# Mutating a nanobody against a Paenibacillus DUF6953 family protein

Target sequence: MNAKQVAMWLYNKVLDEEVVFQYHAVREIEEKFGEKFVYINKNGNKAINEKVTKAFREINVEGKVQWDALGYKWVLMLSDDEAEDLLKKL

Starting nanobody, numbered sequentially like the target: QVQLQESGGGLVQAGGSLRLSCAVSGSTFNIRVTGWYRQAPGKQREFVASITTSGRTSYRDSVKGRFTISRDNAKNTVYLQMNSLKPEDTAVYYCNALYQSSSGRRSVTVYWGQGTQVTVSS

Computed backbone of the complex, before any changes:
Amino acid sequence: MNAKQVAMWLYNKVLDEEVVFQYHAVREIEEKFGEKFVYINKNGNKAINEKVTKAFREINVEGKVQWDALGYKWVLMLSDDEAEDLLKKL
Amino acid sequence: QVQLQESGGGLVQAGGSLRLSCAVSGSTFNIRVTGWYRQAPGKQREFVASITTSGRTSYRDSVKGRFTISRDNAKNTVYLQMNSLKPEDTAVYYCNALYQSSSGRRSVTVYWGQGTQVTVSS
């Protein structure tokens, strides 16, 4: 399992669950894929390895997933089709 | 919070042109689509045009080829260029915006402006 494969797993988790909290993702990555994909940051908190987060940003080129820095979570965004359909129903 | 303010309405002769502006302020980051609706006296409010965050546009059939929606991201402003105006286009024009909160895809709010009057005389 490499960093790109772990990043793709995370991306698909967000596509499936629509909201993924960072603390849950960190724990699940460590449990499923091993300690090399997590580290302890300056604040003493477990975080996802930088190679994984870099790969995640490369996968997320269209911006389907947005990071919520206040809530420490990834959120699946509405597609253009979904947003247009909702607006037109007004 | 998101605020919308329309401007650019007025009186114009049939065949003339107007450009409406919708200035968008506040927390604009999560706006997914902005659009124009209109309402004539005694009629229901109807869709006119929309533009998504990616720039994809959609139009009511009766305005296609005459109206163009566009966006200036630097000014946070959406425009409706209205050409070849007809008396049937007379209405109050409202801009609106669909906002998705960070709570999820089902957490949406629609904000409306107060409207700008367009009157097309024959």

Every structure and outcome here reflects a computational prediction of the interface, not a laboratory measurement.

## Mutant 1: T52->I, R56->N, Q100->Y, R106->L

Together these mutations are predicted to be harmful. In the starting binder, T52 hydrogen-bonds to target D80, R56 forms salt bridges with target D81 and E84, and Q100 bonds to the target backbone at L76 and L78. The mutant cannot be placed reliably, so lost polar pairing is only a plausible cause. The start remains the running best.

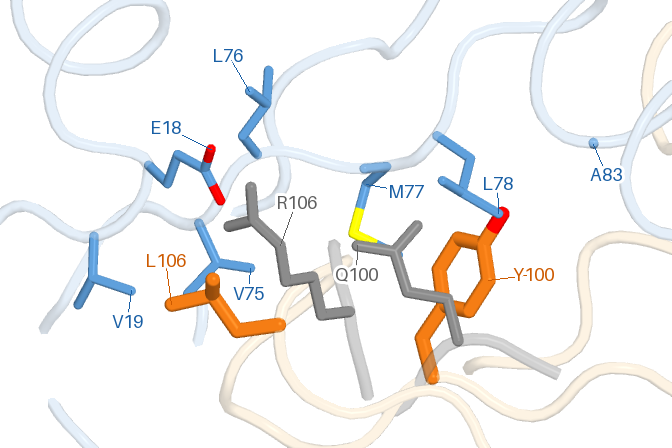
Q100->Y and R106->L (old side chains gray, new ones orange) near target E18, L76, M77 and L78 (blue). Throughout, dashed lines are the polar contacts of just the one model drawn; the discussion ignores those that don't recur across predictions.

## Mutant 2: R105->H

R105->H leaves predicted binding about the same. The CDR3 arginine forms salt bridges with target E18 and E82, whereas histidine simply rests against target E18 and L76. Those charge pairs appear dispensable in this setting, but the mutation is not kept.

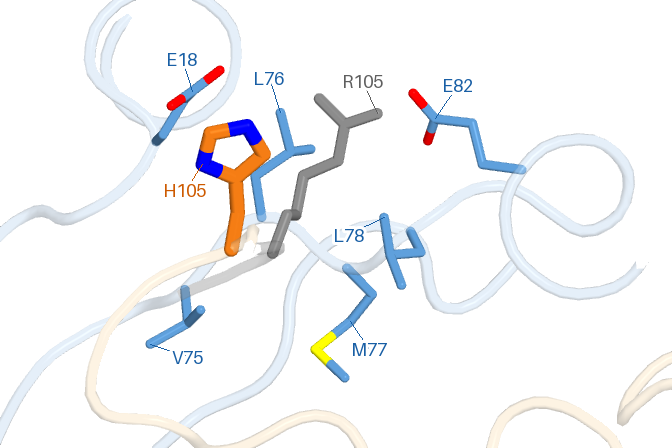
R105->H beside target E18, L76, M77 and E82.

## Mutant 3: S103->G

With S103->G, predicted binding is stronger. Serine and glycine both only graze target V19, so the effect looks indirect. Elsewhere, binder Y37 gains hydrogen bonds to the target backbone at K88 and L90, and binder F47 replaces L98 against target L87. Glycine permits unusual backbone angles and may let CDR3 settle differently. This becomes the running best.

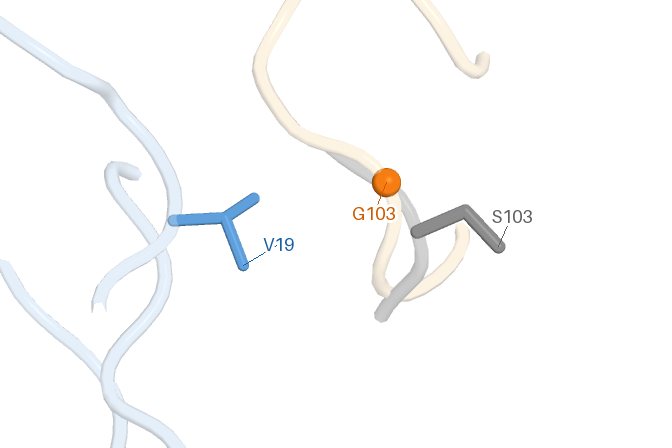
S103->G next to target V19.

## Mutant 4: R32->I, G35->L, T52->I, R106->Y

Predicted binding is much weaker for this combination, which is dropped. Binder R32 had lain against target M77 and L78, and binder T52 had bonded to target D80. No trustworthy arrangement emerges for the mutant, so contacts cannot identify the cause. T52->I also appears in mutant 1, but neither case isolates it.

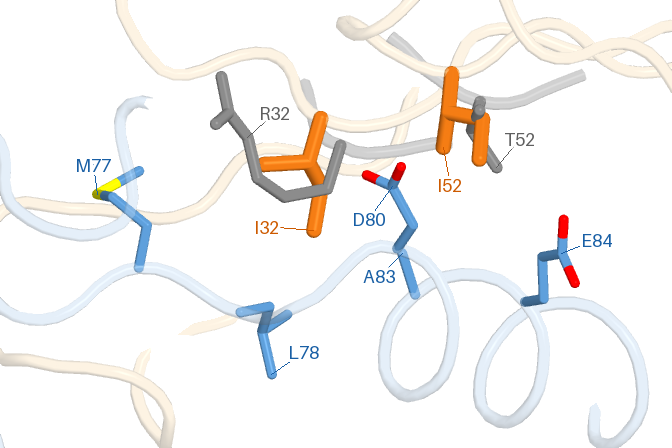
R32->I and T52->I with target M77, L78, D80 and E84.

## Mutant 5: R105->H

Made alongside G103, R105->H is predicted to be harmful and is not kept. Here the arginine spans target E18, L76, M77 and L78 and pairs with the charges of E18 and E82. Histidine reaches only E18. In mutant 2 it also held target L76, so losing that hydrophobic neighbor may explain the different outcome.

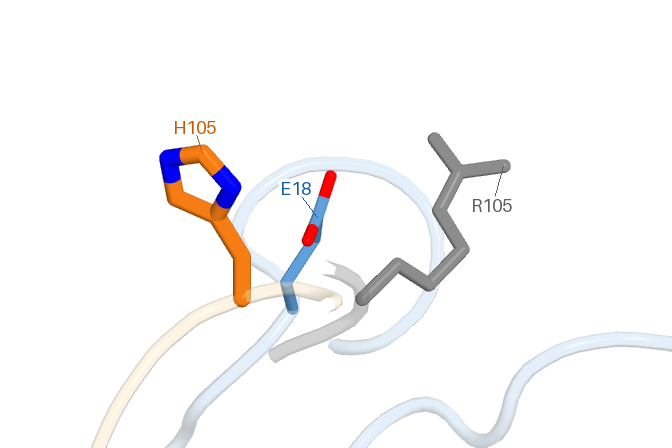
R105->H near target E18, with the earlier binder overlaid on the new pose.

## Mutant 6: T52->V, S54->N, S102->L

This trio is predicted to be harmless, with no net gain. Binder V52 gives up threonine's hydrogen bond to target D80, while N54 adds one through its backbone. Binder L102 reaches target Q66, D68 and M77 and bonds through its backbone to target K73. Binder F29 and R32 lose packing, which may offset these additions. The running best stands.

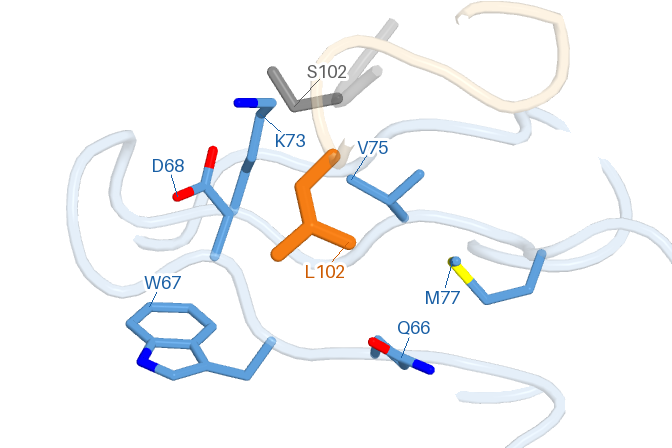
S102->L among target Q66, D68, K73 and M77.

## Mutant 7: G35->S, S102->L, R105->H

These mutations are predicted to be helpful, and all are carried forward. Binder S35, like the glycine, hardly meets target L87. Binder L102 turns glancing contacts into packing against target Q66, D68, V75 and M77. Binder H105 lacks arginine's salt bridges, but lies against target E18, L76 and L78 and bonds to the L76 backbone. Binder R32 gains a salt bridge to target D80, and binder S50 a hydrogen bond to target E84.

Neither CDR3 mutation came with an improvement before, so the residues may cooperate, although a contribution from S35 cannot be excluded.

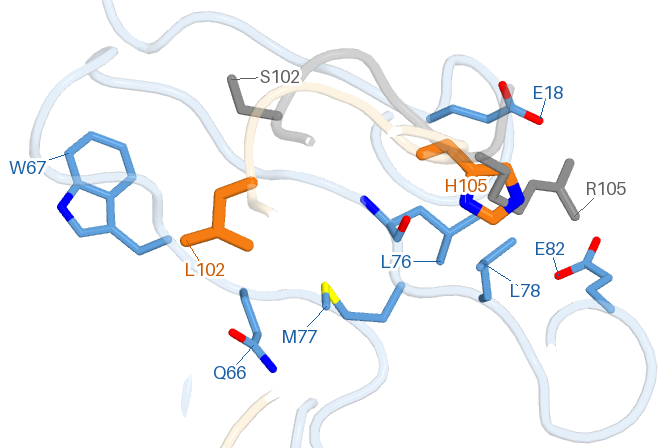
R105->H and S102->L with target E18, Q66, L76, M77 and L78.

## Mutant 8: R56->N, S58->N, G103->L, H105->T

Predicted binding holds steady, and the running best is retained. Binder N56 trades salt bridges with target D81 and E84 for a hydrogen bond to D80, while binder N58 preserves the bond to E84. Binder T105 reproduces histidine's contacts, suggesting that a compact polar side chain can serve here without a ring.

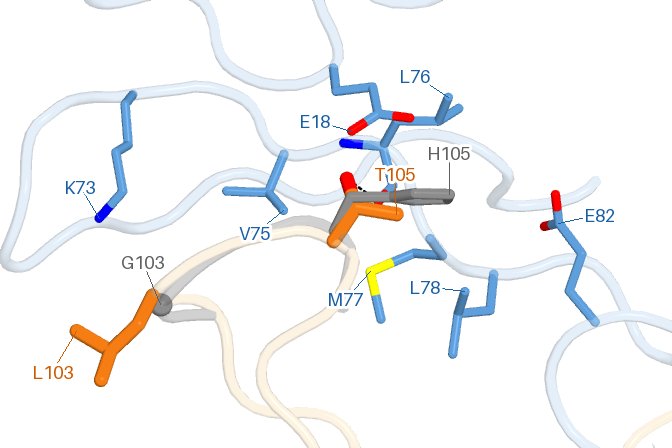
H105->T and G103->L with target E18, K73, L76 and L78.

## Mutant 9: S54->N

Alone, S54->N is predicted to be harmless. Either side chain hydrogen-bonds to target D80, and asparagine's extra contact with that residue apparently adds little. The running best keeps serine.

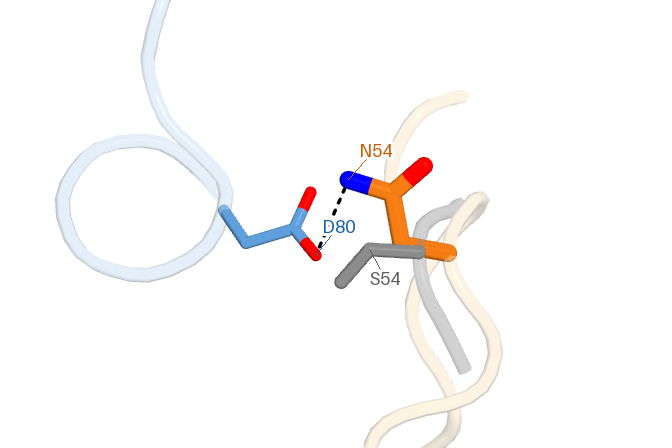
S54->N beside target D80.

## Mutant 10: T52->V, S54->N, G104->S

These changes make no real difference to predicted binding and are not adopted. Valine resembles threonine in shape and still sits against target D80 and E84. It lacks the hydroxyl that bonded to D80, but a new backbone bond from binder N54 may compensate. Binder position 104 stays at the fringe of target V19 and V75.

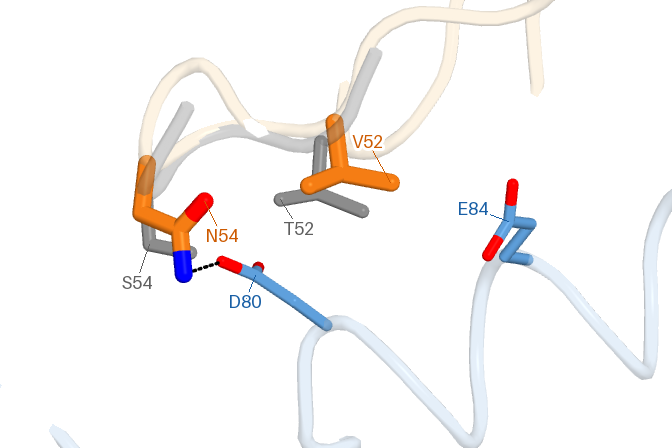
T52->V and S54->N facing target D80 and E84.

## Mutant 11: G103->L, R106->S, V110->I

Predicted binding is weaker with this set, so it is discarded. Binder I110 meets target L87 and L90 just as valine does, and binder S106 loses a faint contact with target L78. The salt bridge from binder R32 to target D80 disappears, though binder H105 gains a bond to target E82. These contacts point to no single culprit.

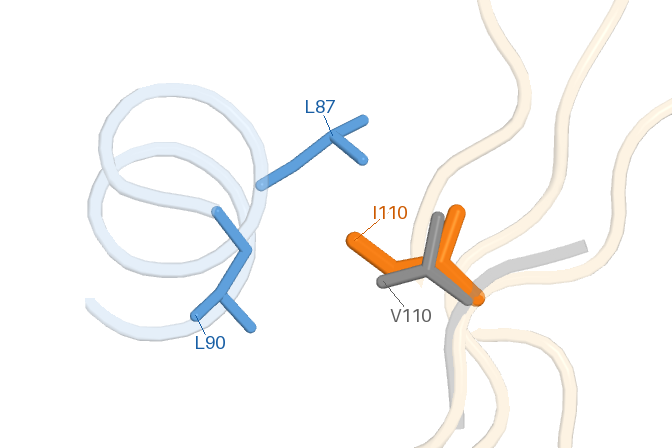
V110->I against target L87 and L90.

## Mutant 12: N30->Y, R32->I, T53->G, N96->E

This group is predicted to be very harmful and is left behind. Binder I32 touches target L78 and A83 but loses arginine's bond to the L78 backbone and its salt bridge with target D80. Binder E96 brings a negative charge near hydrophobic target L87 and L90, with looser contact than asparagine had. Either mismatch could matter, and the whole binder shifts position.

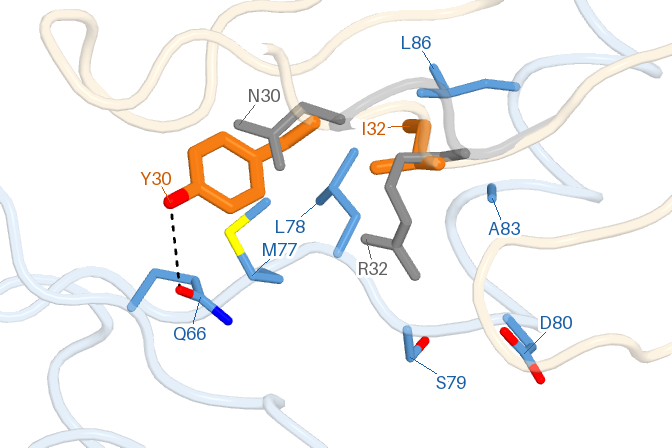
R32->I and N30->Y with target Q66, L78, D80 and A83.

## Mutant 13: R32->K, A97->V, H105->F

Much weaker predicted binding follows these mutations, and none is kept. Binder K32 retains the positive charge and the bond to the target L78 backbone, yet misses target D80. Binder F105 touches only target E18, leaving L76 and L78. Its side chain cannot hydrogen-bond as histidine and threonine can, which plausibly contributes.

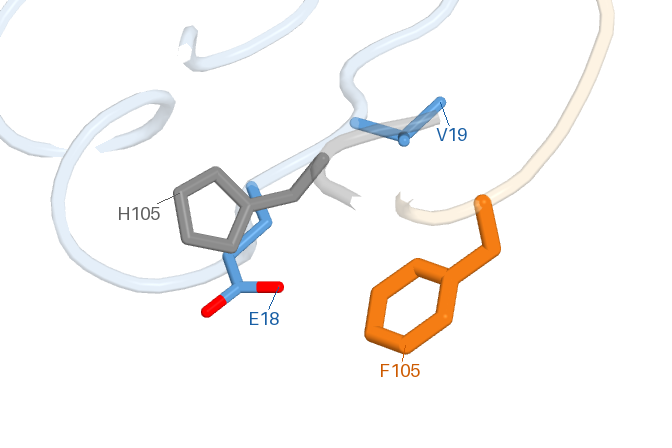
H105->F near target E18 and V19, with the earlier binder overlaid on the new pose.

## Mutant 14: L98->F

L98->F is predicted to be harmful, so leucine stays. It sits against target A83, L86 and L87, and phenylalanine additionally reaches L78 and L90. However, binder R32, S50 and N96 lose their links to target D80, E84 and L87, respectively. The larger ring probably gains local contact at the expense of the surrounding fit.

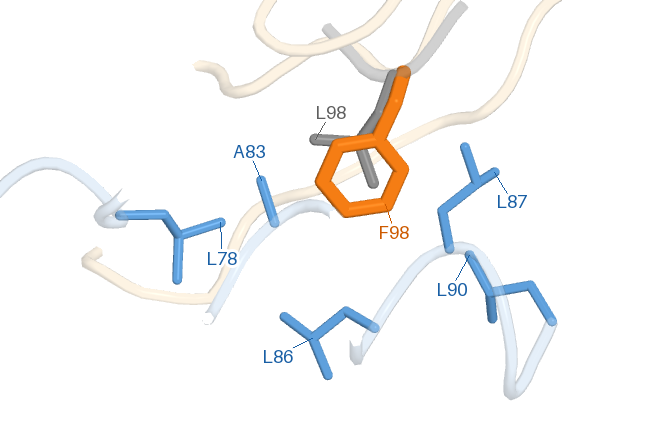
L98->F among target L78, A83, L86, L87 and L90.

## Mutant 15: T52->V, S54->N, S101->D, R106->W

Predicted binding is stronger, making this the running best. Binder R106 only brushed target L78, whereas tryptophan lies against both L78 and L86. Binder H105 gains a hydrogen bond to target E82, and binder D101 has no stable target partner.

Binder V52 and N54 behave as in mutant 10, which brought no gain. Tryptophan covering the target leucines is therefore the likeliest explanation, though it is not tested alone.

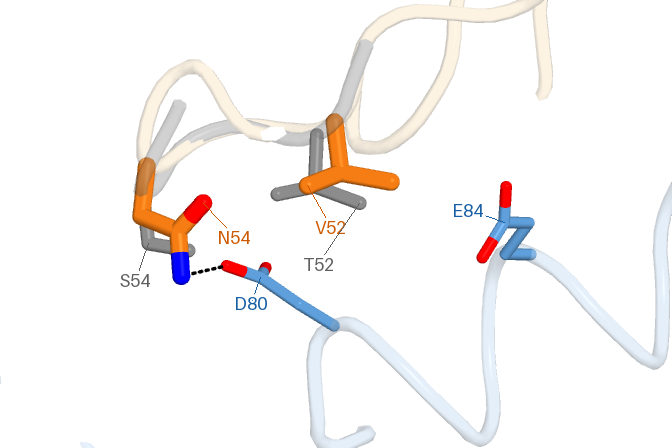
T52->V and S54->N beside target D80 and E84.

## Mutant 16: Q100->Y, L102->F, V110->W

These aromatic substitutions are predicted to be very harmful and are rejected. In the running best, Q100 bonds to the target L78 backbone, L102 covers target Q66, D68 and M77, and V110 meets target L87 and L90. Larger rings may overcrowd these occupied sites, but the mutant has no reliable modelled placement to confirm it.

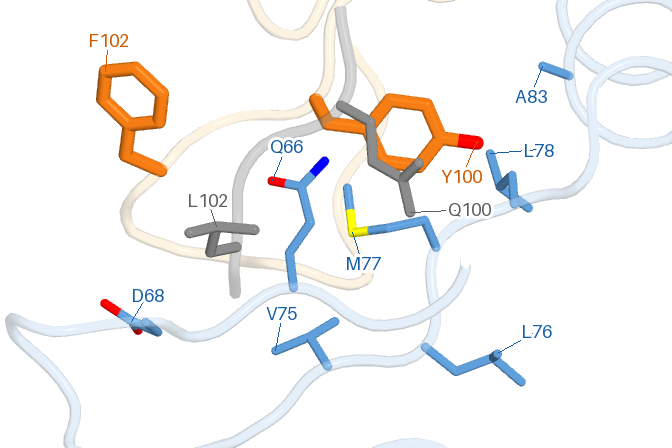
L102->F and Q100->Y, overlaid on the earlier pose, with target Q66, D68, M77 and L78.

## Mutant 17: N54->S, L102->N, H105->R

Here predicted binding is far weaker, and the running best is unchanged. Binder S54 still bonds to target D80. Binder N102, however, keeps only target D68, and binder R105 forms a salt bridge with target E82 but loses the bond to the L76 backbone. Given mutant 9, the CDR3 changes are the more probable cause.

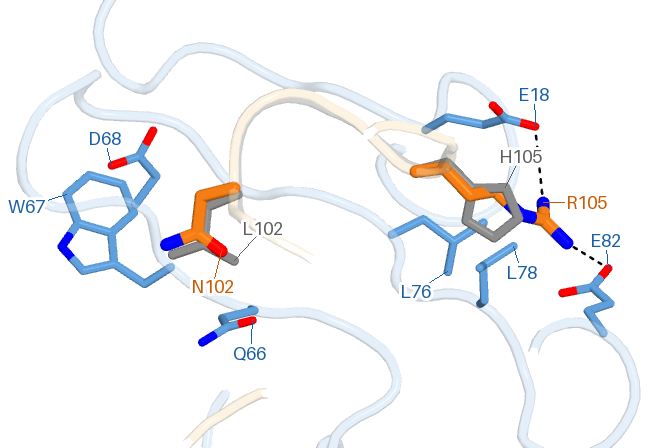
H105->R and L102->N with target E18, Q66, D68, L76 and E82.

## Mutant 18: F29->V, T53->K, G103->S

The combination is predicted to be strongly harmful and is set aside. None of these positions has much target contact before or after, yet binder H105 loses its hold on target E18 and L76. Replacing G103 might reshape the loop, but leucine there is tolerated in mutant 8, so the cause remains uncertain.

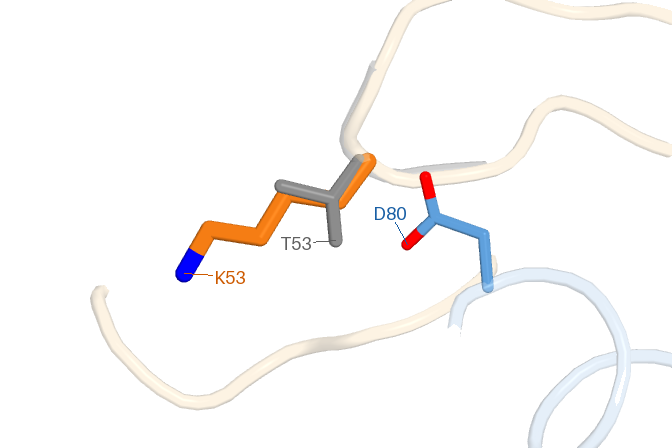
T53->K near target D80.

## Mutant 19: H105->M

H105->M makes predicted binding much weaker, and histidine is retained. Histidine nestles against target E18, L76 and L78 and hydrogen-bonds to E82 and the L76 backbone. Methionine makes no lasting target contact. This single mutation suggests that hydrogen bonding helps seat the residue and that a flexible hydrophobic chain is no substitute.

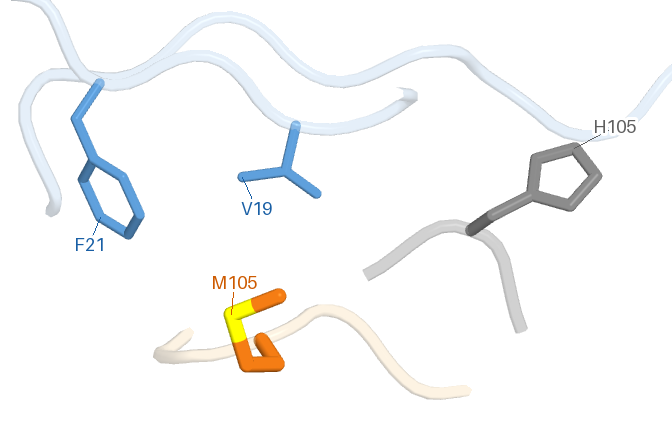
H105->M with target V19 and F21, the earlier binder overlaid on the new pose.

## The final design

Mutant 15 is the overall best, with much stronger predicted binding than the start and a confidently modelled interface. It carries G35->S, T52->V, S54->N, S101->D, S102->L, S103->G, R105->H and R106->W.

Final sequence: QVQLQESGGGLVQAGGSLRLSCAVSGSTFNIRVTSWYRQAPGKQREFVASIVTNGRTSYRDSVKGRFTISRDNAKNTVYLQMNSLKPEDTAVYYCNALYQDLGGHWSVTVYWGQGTQVTVSS

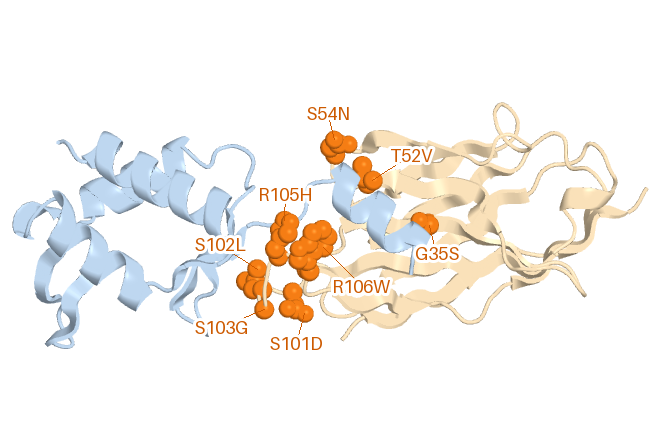
The final complex, with the target pale blue, the binder pale orange and side chains that differ from the start as orange spheres.

## What this target wants from a binder

The predictions favor polar partners for the acidic part of the target helix, D80, D81 and E84. Binder R32 and R56 supply salt bridges, while S50, N54 and S58 supply hydrogen bonds. Position 54 accepts serine or asparagine, and position 52 threonine or valine.

Target L78, A83, L86, L87 and L90 favor hydrophobic cover, provided by binder V33, L98, W106, V108 and V110. Along the neighboring target strands and loops, the preferred CDR3 has Q100 bonding to the target backbone, leucine at 102, glycine at 103 and, alongside L102, a compact hydrogen-bonding residue such as histidine at 105.

The clearest things to avoid are methionine at binder position 105 and phenylalanine at 98, each predicted to weaken binding on its own. Replacing R32, or introducing I52, Y100 or F105, also looks unfavorable, though that evidence comes only from combined mutations.